The target is galectin from Daphnia.

Target sequence: MTSILNPIIPFCVSLPGNKLNTGHDVVVGGEAFYGAQRFSINFIQSSSQTRLFHLDFRFDQNETVLNSNYPDGCWAQEERTPLPLILGKKFNIEIKFSADRFVIIVDFQYHCDFVYRFDMSEADALLIEGDVNINSIQFN

Starting minibinder sequence: MSEDAREFAANFLSEERIRAVESEDPPEELRALYRELFGSDLSEEDAREILRNARVALAAYRRR

Computed backbone of the complex, before any changes:
């Protein structure tokens, strides 16, 4: 178990072992302040700064948007789900790395899946950016 | 990576750390700054890892 407390956003950190490991997860605790527009949690290839996984909570659109721009920086087809976060309310976001998809759990309830579009061993870091205060990041 | 190294990395967008990242010898400047703050040596491997991730965060910061 590895924990990071109160990082300054935007924040980038290497994944344990520099890759996503099936059966493991990342747990992000935080709060989007009043007036926040959007923030994202991303698994990236750090060398190209491209995102194999982009999870964007958009308070300004009242929607969650998932996408990728690996490897060439070009955004692909968006996947949209309802927004499960409330401004000013602390959240817990768990991203489980399964064999063929990410499973996203918000406040201990299933939210959605994101089926892998690439060989996820190409992702080596976590990037969090946007209008958010993060209290903790746990790699399990 | 040690708890001190993680704490150092979590605060990376401070002015001093940005200057180190953009210096002529960033791994060595980061190690010097770490030594000043924590009184111990940051390994070269950890310094390069922190530098790589700091560049990602700094790029994200400046796009805003």
């Amino acid at each position: 178990m590895t924990s990071i407390l109160n990082p300054i956003i935007p924040f980038c950190v290497s994944l344990p072992g520099n890759k996503l490991n099936t059966g493991h997860d990342v747990v992000v605790g935080g709060e989007a302040f009043y007036g926040a527009q959007r923030f994202s949690i991303n698994f990236i290839q750090s060398s190209s700064q491209t995102r194999l996984f982009h999870l964007d909570f958009r308070f300004d659109q009242n929607e969650t948007v998932l996408n990728s721009n690996y490897p060439d920086g070009c955004w692909a087809q968006e996947e949209r789900t309802p927004l499960p976060l409330i401004l000013g309310k602390k959240f817990n976001i768990e991203i489980k790395f399964s064999a063929d998809r990410f499973v996203i759990i918000v406040d201990f309830q299933y939210h959605c899946d994101f089926v892998y579009r690439f060989d996820m061993s190409e992702a080596d870091a976590l990037l969090i950016e946007g209008d958010v205060n993060i209290n903790s990041i746990q790699f399990n | 990576m040690s708890e001190d190294a993680r704490e150092f990395a979590a605060n990376f967008l401070s002015e001093e750390r940005i200057r180190a990242v953009e210096s002529e010898d960033p791994p060595e400047e980061l190690r010097a700054l770490y030594r000043e703050l924590f009184g111990s040596d940051l390994s070269e491997e950890d310094a390069r890892e922190i530098l790589r991730n700091a560049r990602v965060a700094l790029a994200a910061y400046r796009r805003r």

All structures and binding effects described here, however plausible, are computed rather than measured.

## Variant 1

Would the Val56Ile variant hurt the binder's grip on the target?

Result: No, it is predicted to improve it. In binder helix 4, Val56 rests against target Cys12, Ile44, Ser46, Gln49 and Leu127. Isoleucine keeps all but Leu127, and its extra carbon may fill the site better. Binder Arg52 trades its contact with target Ser46 for a hydrogen bond to Ser14, while binder Arg6 leaves target Thr2. This variant becomes the incumbent, the best design so far and the base for further mutation.

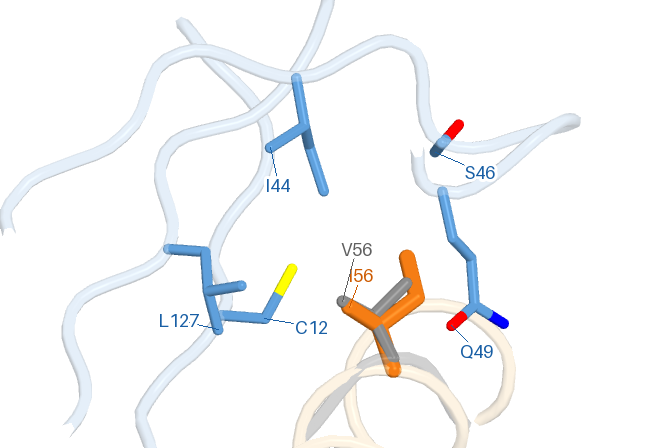
Val56Ile, with the old side chain gray, the new one orange, and target Cys12, Ile44, Ser46, Gln49 and Leu127 blue. These views use one predicted model apiece and draw its polar contacts as dashes; the discussion ignores those that don't recur across predictions.

## Variant 2

Is the Leu13Trp variant a stronger or weaker binder than the incumbent?

Result: Much weaker, by prediction. Leu13, in a binder loop, lies against target Ile8 and Pro10. With tryptophan, no reliable bound arrangement emerges, perhaps because the large ring cannot fit there. Leucine stays.

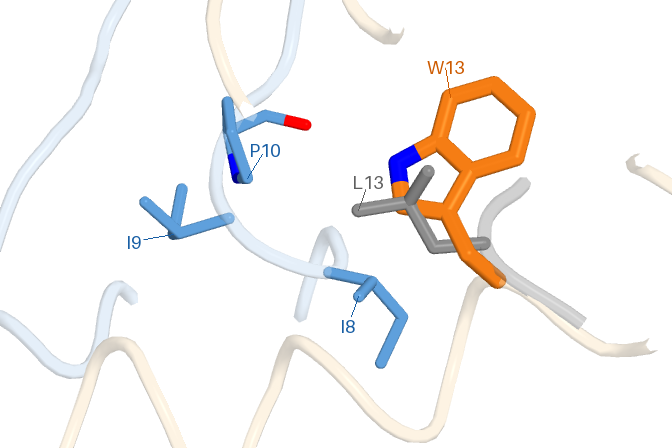
Leu13Trp overlaid on the incumbent's pose, beside target Ile8, Ile9 and Pro10.

## Variant 3

Does Phe12Leu make the binder–target association less stable?

Result: No, the modelled association becomes far more stable. Either residue at this binder loop position only grazes target Ile8. Elsewhere, binder Arg6 and Ala10 gain contacts with target Thr2 and Phe11 respectively, and binder Arg17 hydrogen-bonds to the backbone of target Ile8. The smaller side chain may let neighbouring helices settle against the target. Leu12 joins Ile56 in the incumbent.

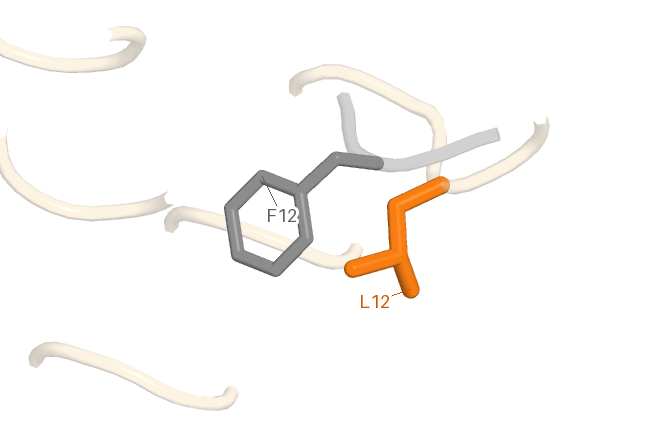
Phe12Leu, with no target residue near enough to be drawn.

## Variant 4

How would binding to the target shift if the binder took on Tyr61Phe?

Result: It is not expected to shift. Both rings reach from binder helix 4 to target Pro10, suggesting that the tyrosine hydroxyl adds little. The incumbent keeps tyrosine.

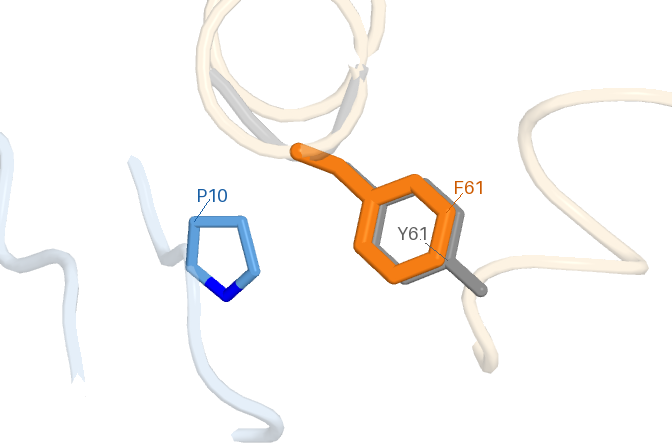
Tyr61Phe beside target Pro10.

## Variant 5

What effect does Ala57Gly have on how well the binder recognises the target?

Result: Predicted recognition suffers badly. Ala57, in binder helix 4, only brushes target Pro10 and Cys12, yet the glycine variant cannot be placed with confidence. Glycine's flexibility may loosen the helix. Alanine stays.

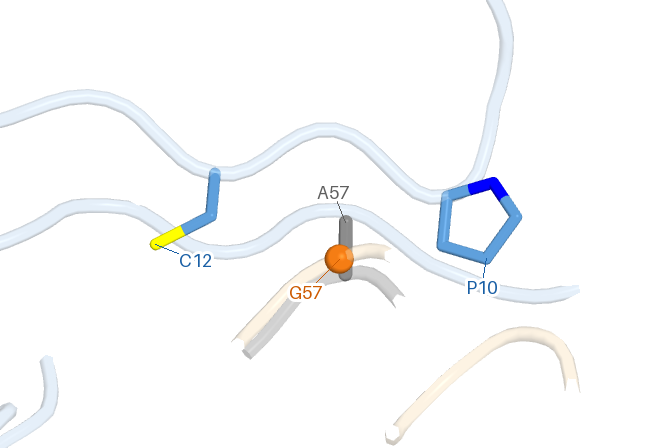
Ala57Gly near target Pro10 and Cys12.

## Variant 6

Would the Ala60Met variant hurt the binder's grip on the target?

Result: Yes, it is predicted to weaken binding greatly. Ala60, in binder helix 4, touches target Pro10 and Glu129. Methionine keeps both and adds Leu127, so the contacts do not explain the loss. Confining a long, flexible side chain may be costly. The mutation is dropped.

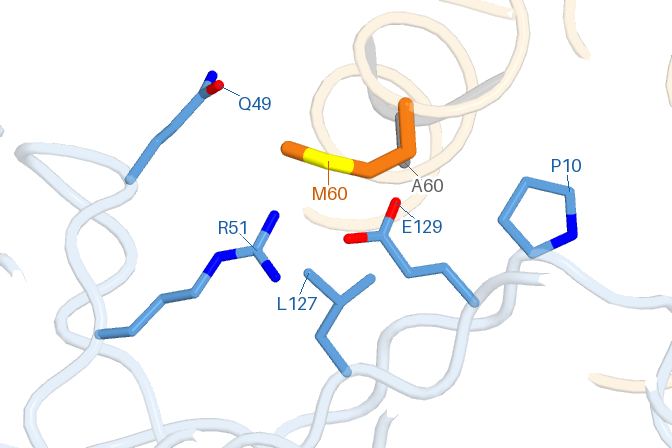
Ala60Met among target Pro10, Gln49, Arg51, Leu127 and Glu129.

## Variant 7

Is the Ile56Ala variant a stronger or weaker binder than the incumbent?

Result: Far weaker, as modelled. In the current incumbent, binder Ile56 nestles among target Cys12, Ile44, Ser46, Gln49 and Leu127. Alanine yields no convincing complex, probably because a lone methyl group leaves this partly hydrophobic site unfilled. Isoleucine stays.

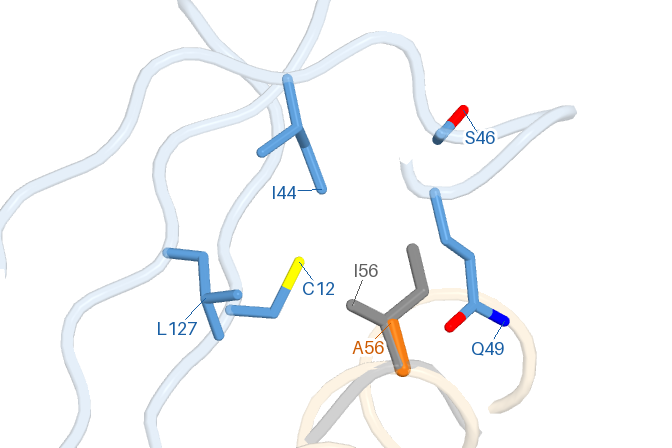
Ile56Ala overlaid on the incumbent's pose, with target Cys12, Ile44, Ser46, Gln49 and Leu127.

## Variant 8

Does Tyr61Trp make the binder–target association less stable?

Result: No, computed stability is about the same. Tryptophan leans on target Pro10 as tyrosine and phenylalanine do. Proline pairs well with aromatic faces, and a larger one apparently adds nothing. Tyrosine remains.

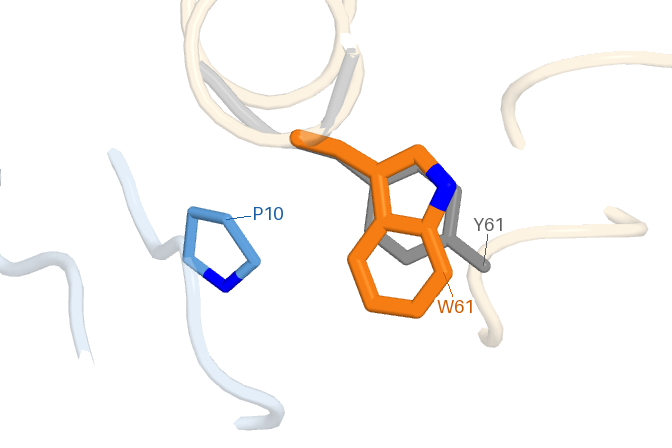
Tyr61Trp beside target Pro10.

## Variant 9

How would binding shift if the binder took on Ala57Leu?

Result: It is expected to weaken sharply. Alanine's light touch on target Pro10 and Cys12 gives way to an uncertain binding position. There may be too little room between helix 4 and the target for leucine. The incumbent stands.

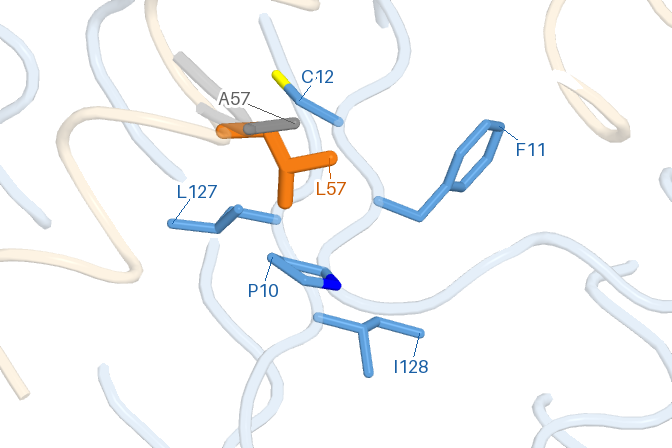
Ala57Leu overlaid on the incumbent's pose, near target Pro10, Phe11, Cys12, Leu127 and Ile128.

## Variant 10

How does Asn11Asp affect the binder's recognition of the target?

Result: Recognition suffers greatly in the prediction. Asn11, in binder helix 1, skims target Asn6 and Ile8. Aspartate sits more closely against Ile8, but binder Ala10 loses target Phe11, and binder Arg17 loses its hydrogen bonds to the backbone of target Ile8 and Pro10. A charged side chain that cannot donate hydrogen bonds may sit poorly near the target's backbone carbonyls. The mutation is not kept.

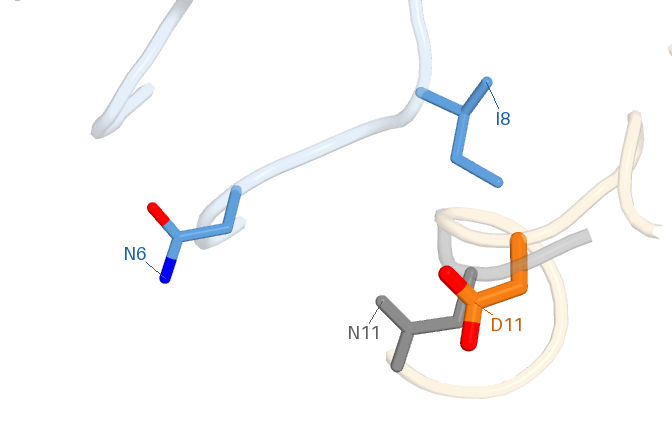
Asn11Asp beside target Asn6 and Ile8.

## Variant 11

Would the Ala60Ile variant hurt the binder's grip on the target?

Result: No, predicted binding holds steady. Like methionine, isoleucine keeps target Pro10 and Glu129 and adds Leu127, so contacts alone do not separate the two. Its shorter, branched shape may be easier to accommodate. The incumbent retains alanine.

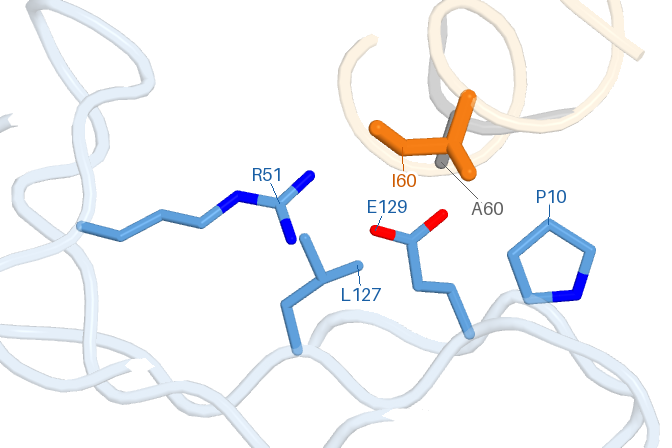
Ala60Ile among target Pro10, Arg51, Leu127 and Glu129.

## Variant 12

Is the Ile56Thr variant a stronger or weaker binder than the incumbent?

Result: It is predicted to be much weaker. Threonine still touches target Cys12 and Gln49, and hydrogen-bonds to Gln49, but loses Ile44, Ser46 and Leu127. The polar bond apparently cannot repay the lost hydrophobic packing. Isoleucine is kept.

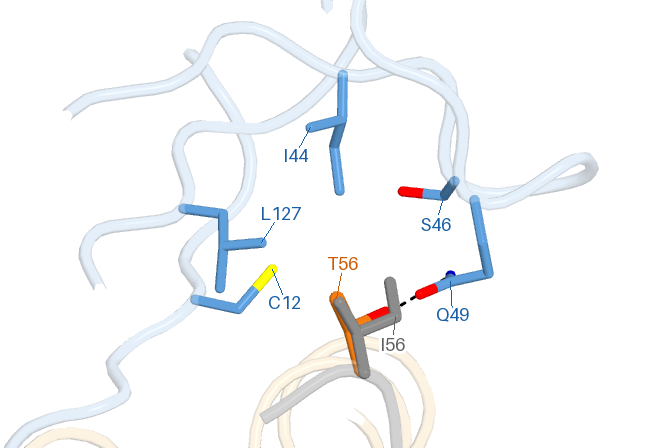
Ile56Thr with target Cys12, Ile44, Ser46, Gln49 and Leu127.

## Variant 13

Does Ala57Tyr make the binder–target association less stable?

Result: Yes, the computed association is far less stable. Where alanine fits beside target Pro10 and Cys12, tyrosine gives no dependable binding mode. Together with glycine and leucine, this suggests a need for a residue both small and helix-friendly. Alanine remains.

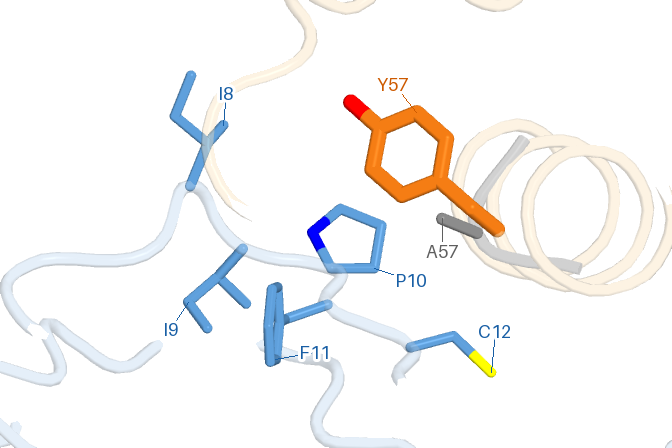
Ala57Tyr near target Ile8, Ile9, Pro10, Phe11 and Cys12.

## Variant 14

How would binding shift if the binder took on Asn53Gly?

Result: It is expected to weaken. From binder helix 4, Asn53 lies along a target strand, touching Cys12 and Val13 and hydrogen-bonding to Ser14. Glycine keeps only a faint contact with Cys12 and may also soften the helix. Asparagine stays.

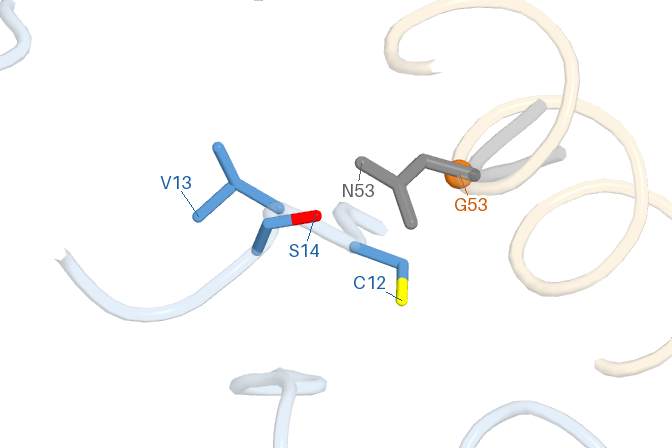
Asn53Gly beside target Cys12, Val13 and Ser14.

## Variant 15

What does Glu49Asn do to the binder's recognition of the target?

Result: Modelled recognition suffers severely. Glu49, in binder helix 4, touches and hydrogen-bonds to target Ser14. With asparagine, the binder's placement becomes uncertain. Shorter reach or lost charge could be responsible. Glutamate stays.

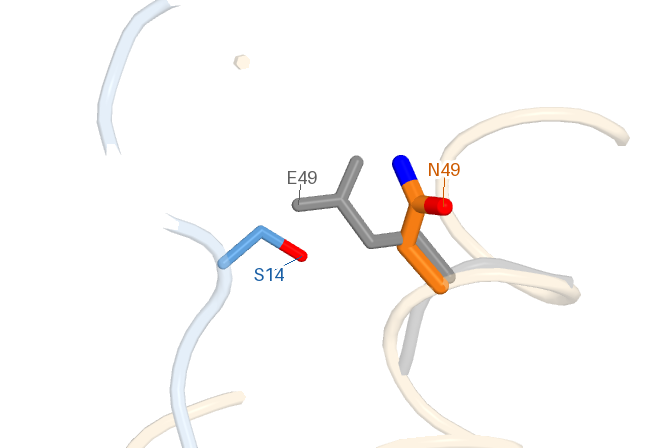
Glu49Asn overlaid on the incumbent's pose, beside target Ser14.

## Variant 16

Would the Asn11Gln variant hurt the binder's grip on the target?

Result: No, it is predicted to improve it. Whereas asparagine scarcely reaches target Asn6 and Ile8, glutamine hydrogen-bonds to the backbone of target Leu5 and Asn6. Its extra methylene probably brings the neutral amide within range. Gln11 enters the incumbent.

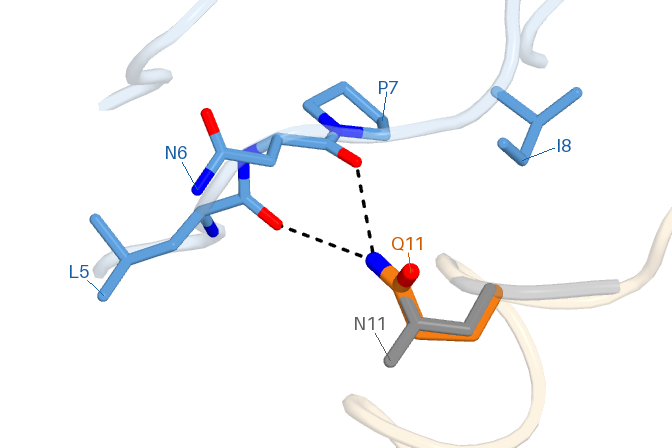
Asn11Gln beside target Leu5, Asn6, Pro7 and Ile8.

## What the target wants

The best design overall carries Asn11Gln + Phe12Leu + Val56Ile and is predicted to bind far better than the starting design, with a confidently modelled interface.

Final sequence: MSEDAREFAAQLLSEERIRAVESEDPPEELRALYRELFGSDLSEEDAREILRNARIALAAYRRR

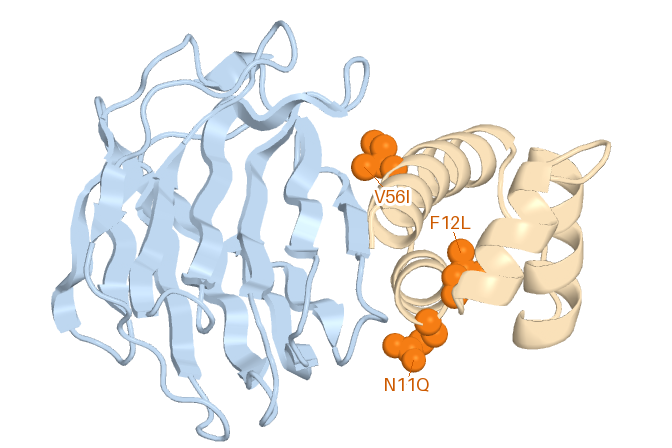
The final complex, with the target pale blue, the binder pale orange and side chains that differ from the start as orange spheres.

The predictions favor a binder whose helix 4 combines hydrophobic packing with hydrogen bonds. Position 56, facing target Cys12, Ile44, Ser46 and Gln49, does best with isoleucine, less well with valine and poorly with alanine or threonine. Binder Glu49, Arg52 and Asn53 all hydrogen-bond to target Ser14, and the shorter replacements tried at 49 and 53 lower predicted binding. Position 57 favors alanine, position 60 accepts alanine or isoleucine, and position 61 accepts any of the three aromatics tried against target Pro10.

Along the target's N-terminal stretch, the predictions favor hydrogen bonds to the backbone, supplied by binder Ala10, Gln11 and Arg17. Position 11 does best with a long, neutral amide, and the binder loop prefers leucine to the aromatics compared at 12 and 13.

The predictions argue against aspartate at binder position 11, tryptophan at 13, glycine at 53 or 57, bulk at 57 and methionine at 60. An added contact does not by itself make a better design, and a residue that hardly meets the target can still matter greatly.